# Designing a minibinder for Deinococcus acyl-CoA-binding protein

The target is the acyl-CoA-binding protein of Deinococcus.

Target sequence: MTPFEQAQLDVKTLTRKPGVPELLQLYALYKQGSLGDVQGDRPRGFDLAGGAKFDAWAALSGTPPEQAQEEYVALVMKLRAAELSVMD

Starting binder sequence: NQGLSKEEIYEIIKTLAEEARRNGDYEELVSGLAALLVQGEISIDEIYDILKDLGFSEEEIKKVINLIFEFFISQ

Structure prediction before any mutation:
């Protein structure tokens, strides 16, 4: 199992879900790492969440997939480490 | 939806949540909550509190929040 694949499993173990900026970055890095640059048309304006996801992915255009995978892993590790540091 | 009061947001969520429980289809609830989240109209904590006020069990609330999370990260 690659670190990228392991991070996809690890992110689902978060007990406190990250905020919207982190959710969008996770999505964007996942897509960039998996498929490369943004594909398809931006969702119609009434689909606000879909538009935000598309825009976040589009902002990573030009990032090599391997780099996006590394950044995805790093972000997941950061979120897990932050969760462990803030023990309730 | 621009300029909605807290009461109007609550009623929108209530309507979507009740429909989701009635028909077992959480797609519109999750999509509506995601839209409110990206617009800054609500937070995850507020979603938790509103669903709790509407009588959702802890398990039901966790299900909805996980569906929102998966909406963002898996698609």
């Amino acid at each position: 199992m690659t670190p990228f694949e392991q991070a996809q499993l690890d992110v689902k173990t978060l007990t406190r879900k990250p905020g919207v900026p982190e959710l969008l970055q996770l999505y964007a890095l996942y897509k960039q790492g998996s498929l490369g640059d943004v594909q398809g048309d931006r969702p119609r304006g009434f689909d606000l969440a879909g538009g935000a996801k598309f825009d976040a992915w589009a902002a990573l255009s030009g990032t090599p997939p391997e780099q996006a995978q590394e950044e995805y892993v790093a972000l997941v590790m950061k979120l897990r480490a932050a969760e462990l540091s803030v023990m309730d | 939806n621009q300029g909605l009061s807290k009461e109007e947001i609550y009623e929108i969520i209530k309507t979507l949540a009740e429909e989701a429980r009635r028909n077992g289809d959480y797609e519109e609830l999750v999509s509506g909550l995601a839209a409110l989240l990206v617009q800054g109209e609500i937070s995850i904590d507020e979603i938790y509190d509103i669903l709790k006020d509407l009588g959702f069990s802890e398990e039901e609330i966790k299900k909805v929040i996980n569906l929102i999370f998966e909406f963002f990260i898996s698609q």

Every structure and every effect on binding here is a computed estimate, and none has been measured.

## Around target Leu48 and Lys17

Binder Ala35, in helix 2, only grazes target Leu48 and Ala49. Is A35N predicted to strengthen or weaken binding? It is predicted to strengthen it, and this mutant becomes the working design. Asn35 rests against Leu48 and hydrogen-bonds to the backbone of both target residues. Its amide probably satisfies polar groups that a methyl cannot.

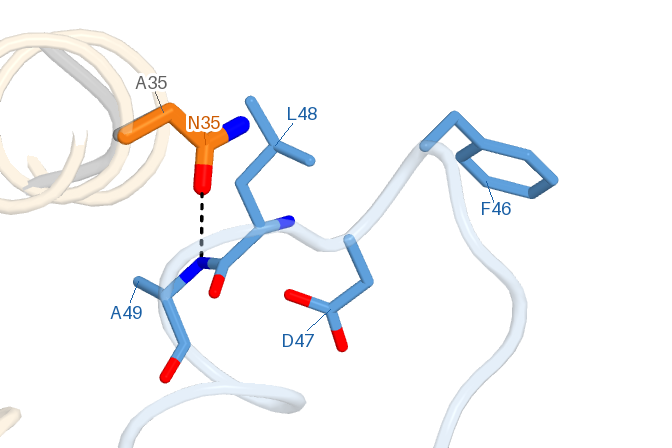
A35N beside target Leu48 and Ala49, with the old side chain gray, the new one orange and target residues blue. Dashes in these pictures mark polar contacts in a single prediction; a bond that most other predictions lack is treated as absent in the text.

In helix 4, binder Phe69 lies against target Val11, Lys17, Pro18 and Leu23. What should we expect from F69Y? Binding is expected to diminish, so Phe69 stays. Tyr69 hydrogen-bonds to the Val11 backbone but no longer packs against that residue, while binder Phe71 gains contact with target Lys53. Perhaps the bond does not repay the cost of putting a hydroxyl in a largely nonpolar site.

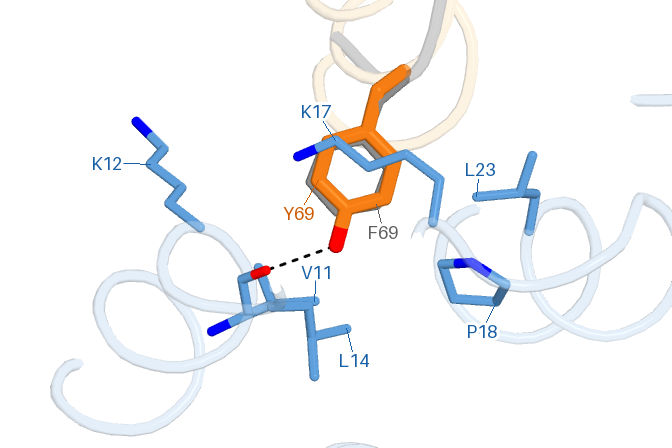
F69Y among target Val11, Lys17, Pro18 and Leu23.

Binder Ile65, a turn earlier, leans on target Lys17. Does I65R make a better binder than the working design? No, the two are predicted to be on par, and Ile65 remains. Arg65 finds no lasting partner, which suggests that the isoleucine's contact contributes little.

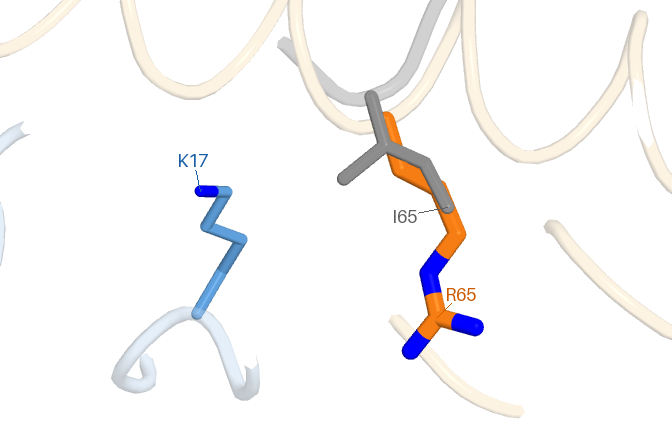
I65R near target Lys17.

Binder Glu28, in helix 2, has no regular contact with the target. Does E28D give better affinity? No, predicted affinity is about equal, and the substitution is set aside. Asp28 also stays clear of the target, so shortening the acid presumably changes little.

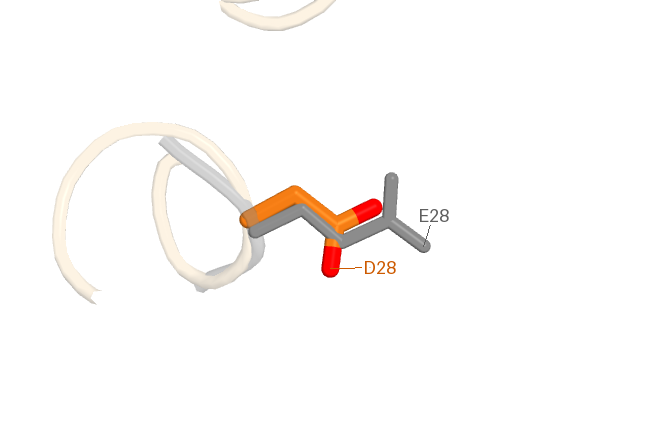
E28D, with no target residue close enough to be drawn.

## The face formed by helices 2 and 4

Binder Phe72, in helix 4, nestles against target Leu23, Leu24 and Lys53. Is F72V an improvement? No, it is predicted to be a large step backward, and Phe72 is retained. The mutant cannot be placed reliably on the target. Valine is hydrophobic too, but probably too short to fill the space beside the leucines.

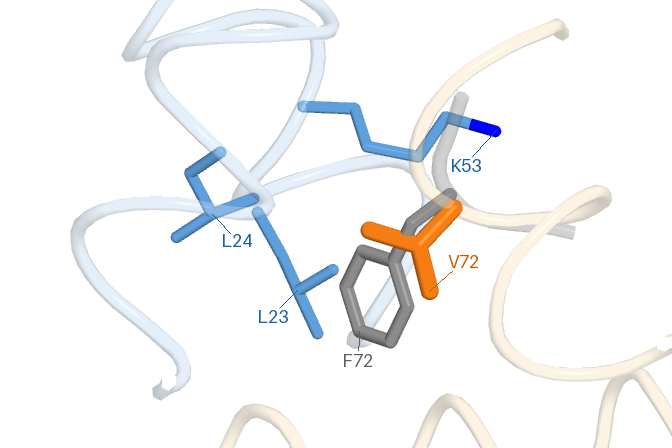
F72V facing target Leu23, Leu24 and Lys53.

The binder's last residue, Gln75, hydrogen-bonds through its backbone to target Lys31. How does Q75E affect recognition? It looks essentially the same in the prediction, so Gln75 stays. Glu75 merely brushes target Tyr27, Lys31 and Lys53, while the backbone of binder Ser74 bonds to Lys53. A chain end may be too mobile to profit from the nearby positive charges.

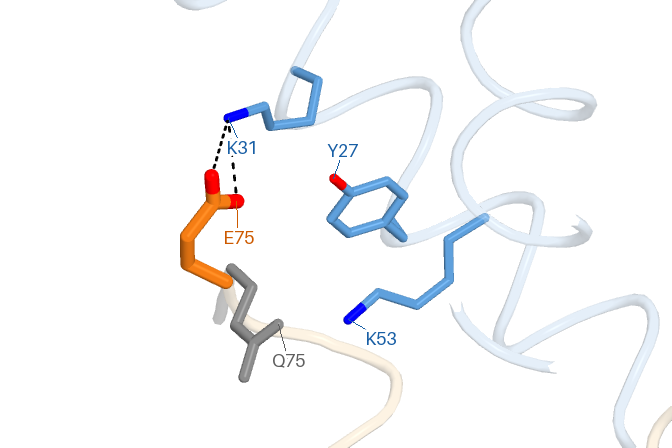
Q75E near target Tyr27, Lys31 and Lys53.

Binder Leu37, in helix 2, touches target Val20, and Phe69 still occupies its site by target Val11 and Pro18. Do L37Y and F69I together strengthen or weaken binding? They are predicted to weaken it greatly, and neither is kept. No convincing complex emerges. Tyrosine might crowd Val20, or isoleucine might underfill the ring's site, but we cannot separate the two effects.

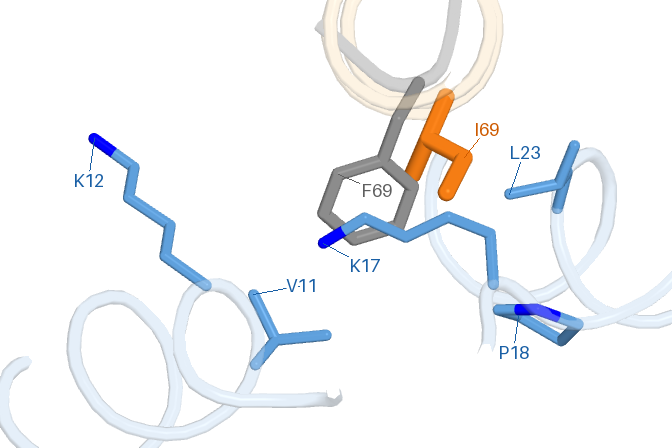
F69I, laid onto the earlier design's pose, among target Val11, Lys17, Pro18 and Leu23.

Binder Phe71 touches target Ala49 and bonds through its backbone to Lys53, while Phe72 meets Leu23, Leu24 and Lys53. What is the expected effect of F71Y with F72M? The pair is expected to enhance binding, and both enter the working design. Tyr71 keeps the backbone bond but leaves Ala49, and Met72 lies against both leucines. Binder Ile73 now reaches target Leu23, and the backbones of binder Ser74 and Gln75 bond to target Lys53 and Tyr27, respectively. Methionine, unlike valine, is long and flexible and may let the helix settle, though neither substitution can take the credit alone.

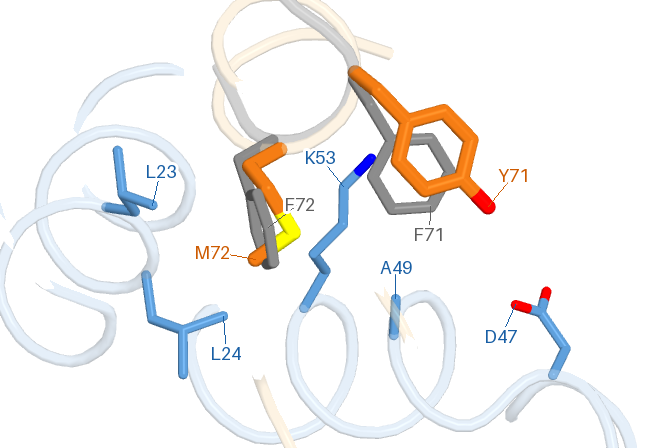
F71Y and F72M beside target Leu23, Leu24, Ala49 and Lys53.

Back in helix 2, binder Val38 fits against target Leu48, Ala49 and Ala52. Is the V38L mutant the better binder? No, it is predicted to be far poorer, so Val38 stays. Its position on the target becomes uncertain. Alanines let a helix approach closely, and the longer leucine probably gets in the way.

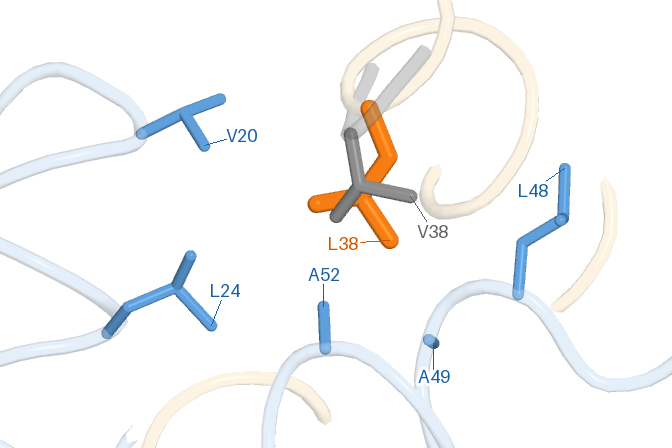
V38L facing target Leu48, Ala49 and Ala52.

Binder Tyr71 and Gln75 use their backbones to bond to target Lys53 and Tyr27, respectively. Do Y71H and Q75N together raise affinity? No, computed affinity is about equal, and the working design stands. His71 preserves the bond to Lys53, and the Asn75 backbone bonds to target Lys31 instead. Any residue here can offer a backbone carbonyl, which may explain the tolerance.

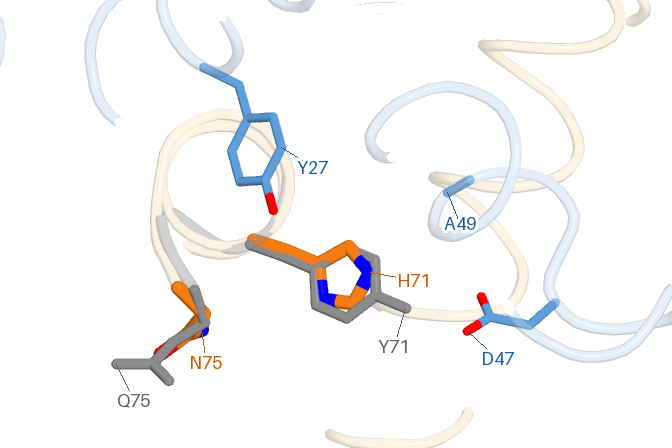
Y71H and Q75N with target Tyr27, Asp47 and Ala49.

Binder Gln39, in helix 2, rests on target Leu48, and Phe69 sits between target Val11, Lys17, Pro18 and Leu23. Is Q39F with F69H an improvement? No, the prediction is a major setback, and both are discarded. There is no trustworthy bound structure to inspect. A more polar ring at 69 could be unwelcome, as tyrosine seemed to be, but added bulk at 39 could also be responsible.

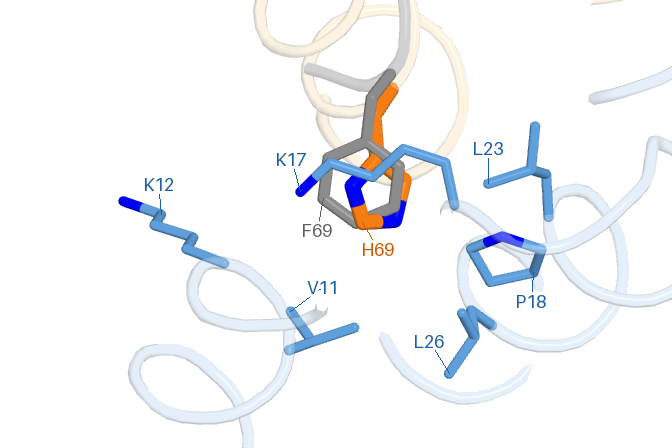
F69H among target Val11, Lys17, Pro18 and Leu23.

## The binder's C-terminus

Binder Ile73 contacts target Leu23 and Leu26, and the Gln75 backbone bonds to target Tyr27. What do I73L and Q75I do to recognition? It is predicted to suffer badly, so neither is adopted. Leu73 touches the same leucines, while Ile75 gives up Tyr27 and lies against target Lys12. Binder Ser74 now touches Tyr27 and bonds to target Lys53 through its side chain instead of its backbone. These shifts do not clearly explain so large a loss.

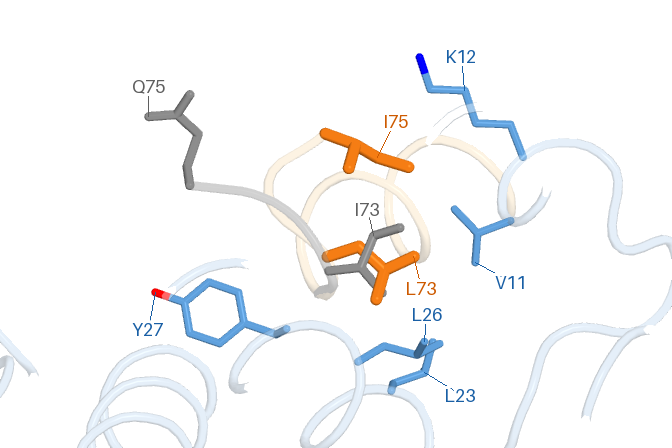
I73L and Q75I near target Lys12, Leu23, Leu26 and Tyr27.

Binder Ser74, at the end of helix 4, bonds through its backbone to target Lys53. Will S74I strengthen or weaken binding? Neither: predicted binding stays about the same, and we keep serine. Ile74 only skims target Lys12, Tyr27 and Tyr30. Binder Ile73 gains target Val11, but hydrogen bonds are lost, including the one from binder Gln75 to Tyr27, so the changes may cancel.

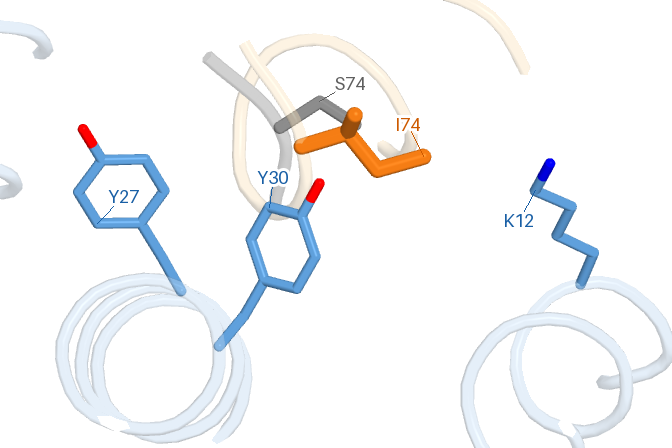
S74I near target Lys12, Tyr27 and Tyr30.

Starting again from Ser74 and its backbone bond to Lys53, what do we expect of S74F? Binding is expected to increase, and Phe74 joins the working design. The ring settles against target Gln8, Val11, Lys12 and Tyr30. As with isoleucine, binder Ile73 gains Val11 and Gln75 loses its bond to Tyr27. The advantage therefore seems to come from a broad ring reaching a surface that isoleucine could only skim.

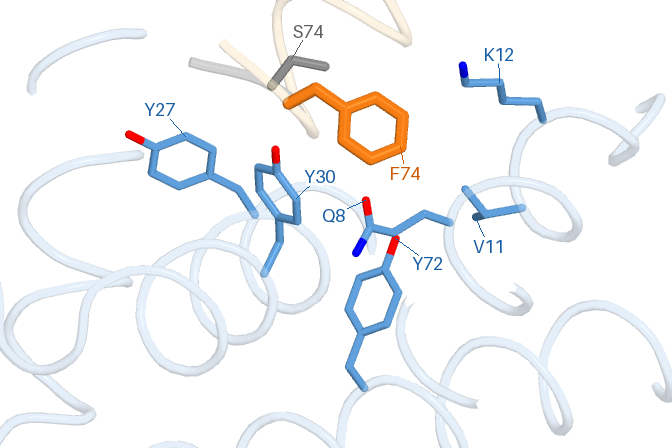
S74F with target Gln8, Val11, Lys12 and Tyr30.

Binder Asn35 bonds to the backbone of target Leu48 and Ala49, and Phe74 covers the patch by target Tyr30. Does N35D with F74T make a better binder? No, a poorer one by prediction, so Asn35 and Phe74 remain. Asp35 keeps the hydrogen bonds but brings a negative charge close to target Asp47, while Thr74 hardly reaches target Tyr27 and Tyr30. Repulsion, lost packing or both could account for the decline.

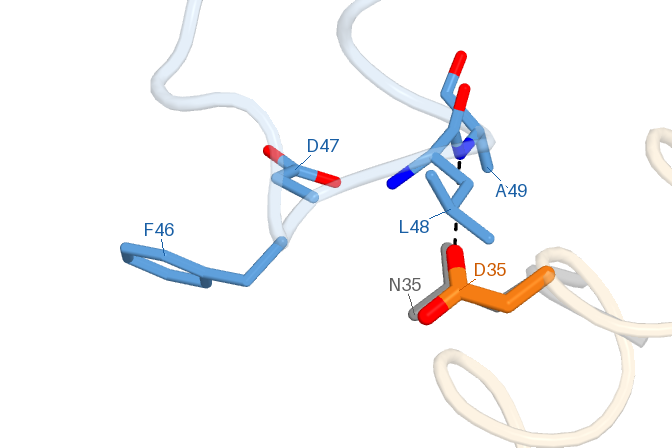
N35D beside target Asp47, Leu48 and Ala49.

## Around target Lys12, Lys17 and Leu23

Binder Ile44, in helix 3, makes no consistent contact with the target. Does I44F give better affinity? Yes, predicted affinity is better, and the substitution is carried forward. Phe44 reaches target Leu23 and Lys17, whose side chain has a nonpolar stem. The larger ring probably extends the hydrophobic contact already made there by binder Phe69.

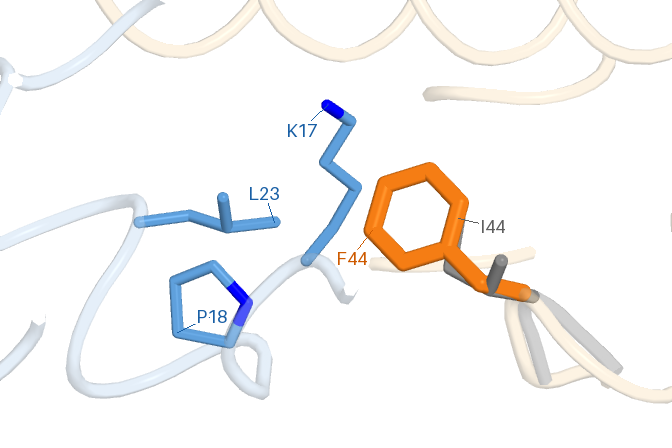
I44F beside target Lys17, Pro18 and Leu23.

Binder Glu70, in helix 4, comes just within reach of target Lys12. Is E70D an improvement? No, it is computed to be on par, and Glu70 stays. The shorter Asp70 loses that contact, which was apparently too marginal to matter.

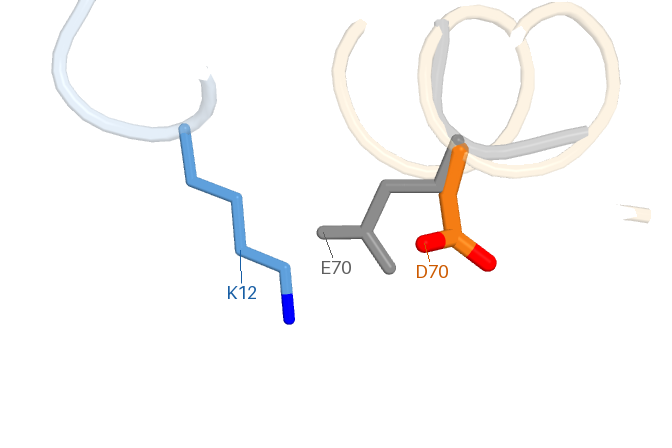
E70D near target Lys12.

In the working design, binder Met72 lies against target Leu23 and Lys53. How does M72E affect recognition? It suffers severely in the prediction, so methionine is kept. Glu72 forms a salt bridge and a backbone hydrogen bond with Lys53 but abandons Leu23, and binder Asn35 loses its hold on target Leu48 and Ala49. A charge at this nonpolar site probably unsettles the wider interface.

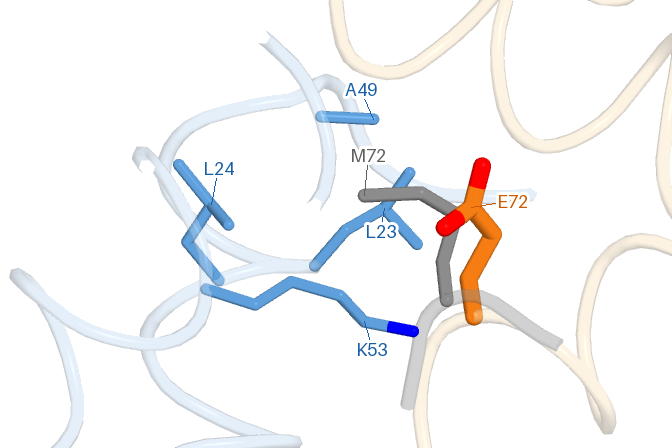
M72E with target Leu23, Leu24, Ala49 and Lys53.

Binder Asn66, in helix 4, hydrogen-bonds to target Lys17. Does N66D strengthen or weaken binding? Neither, according to the prediction, and Asn66 remains. Asp66 forms a salt bridge with Lys17, but competition from water may make this worth little more than the original bond.

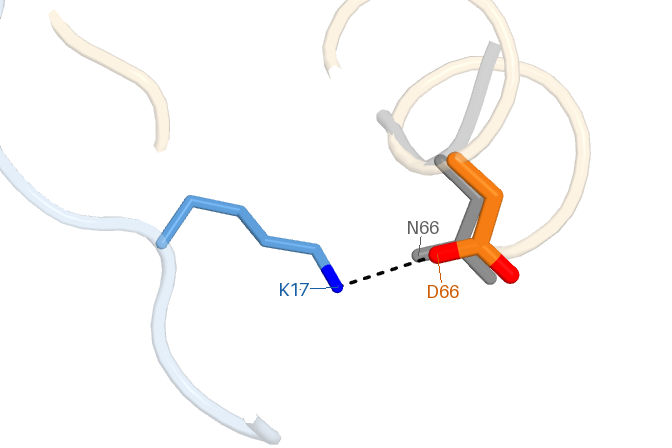
N66D beside target Lys17.

## The whole interface

The best design carries A35N, I44F, F71Y, F72M and S74F. It is predicted to bind far better than the starting binder, and its interface is modelled with confidence.

Final binder sequence: NQGLSKEEIYEIIKTLAEEARRNGDYEELVSGLANLLVQGEISFDEIYDILKDLGFSEEEIKKVINLIFEYMIFQ

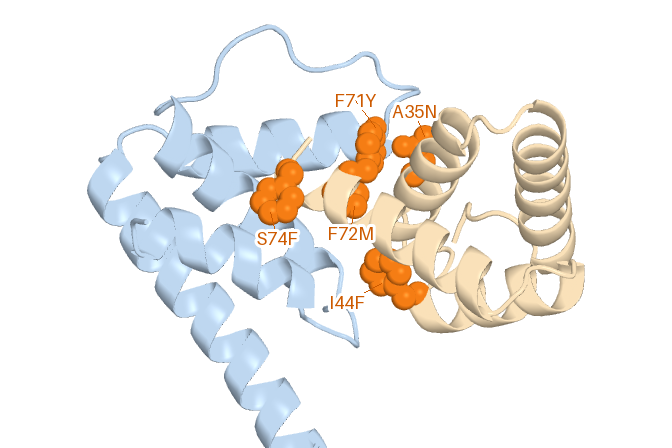
The final complex, with the target pale blue, the binder pale orange and side chains that differ from the start as orange spheres.

So what does this target want? The predictions favor a hydrophobic face fitted closely to its surface. On the binder, that means phenylalanines at 44 and 69 near target Lys17 and Leu23, and another at 74 by Val11 and Tyr30. Position 72 needs a long nonpolar side chain against target Leu23, and Ile73 meets target Val11, Leu23 and Leu26. In helix 2, the predictions favor a compact valine at 38 and a neutral asparagine at 35 that bonds to the target backbone, with Gln39 resting on target Leu48.

Polar contacts complete the interface: binder Asp45 pairs with target Arg16, Asn66 with Lys17, and the Tyr71 backbone with Lys53. Binder positions 28, 65, 66 and 70 tolerate the substitutions tried. The predictions argue against extra length at 38, a hydroxyl on the ring at 69, and a short or charged residue at 72, and less firmly against an acid beside target Asp47. Above all, they discourage trading snug nonpolar packing for a hydrogen bond or salt bridge.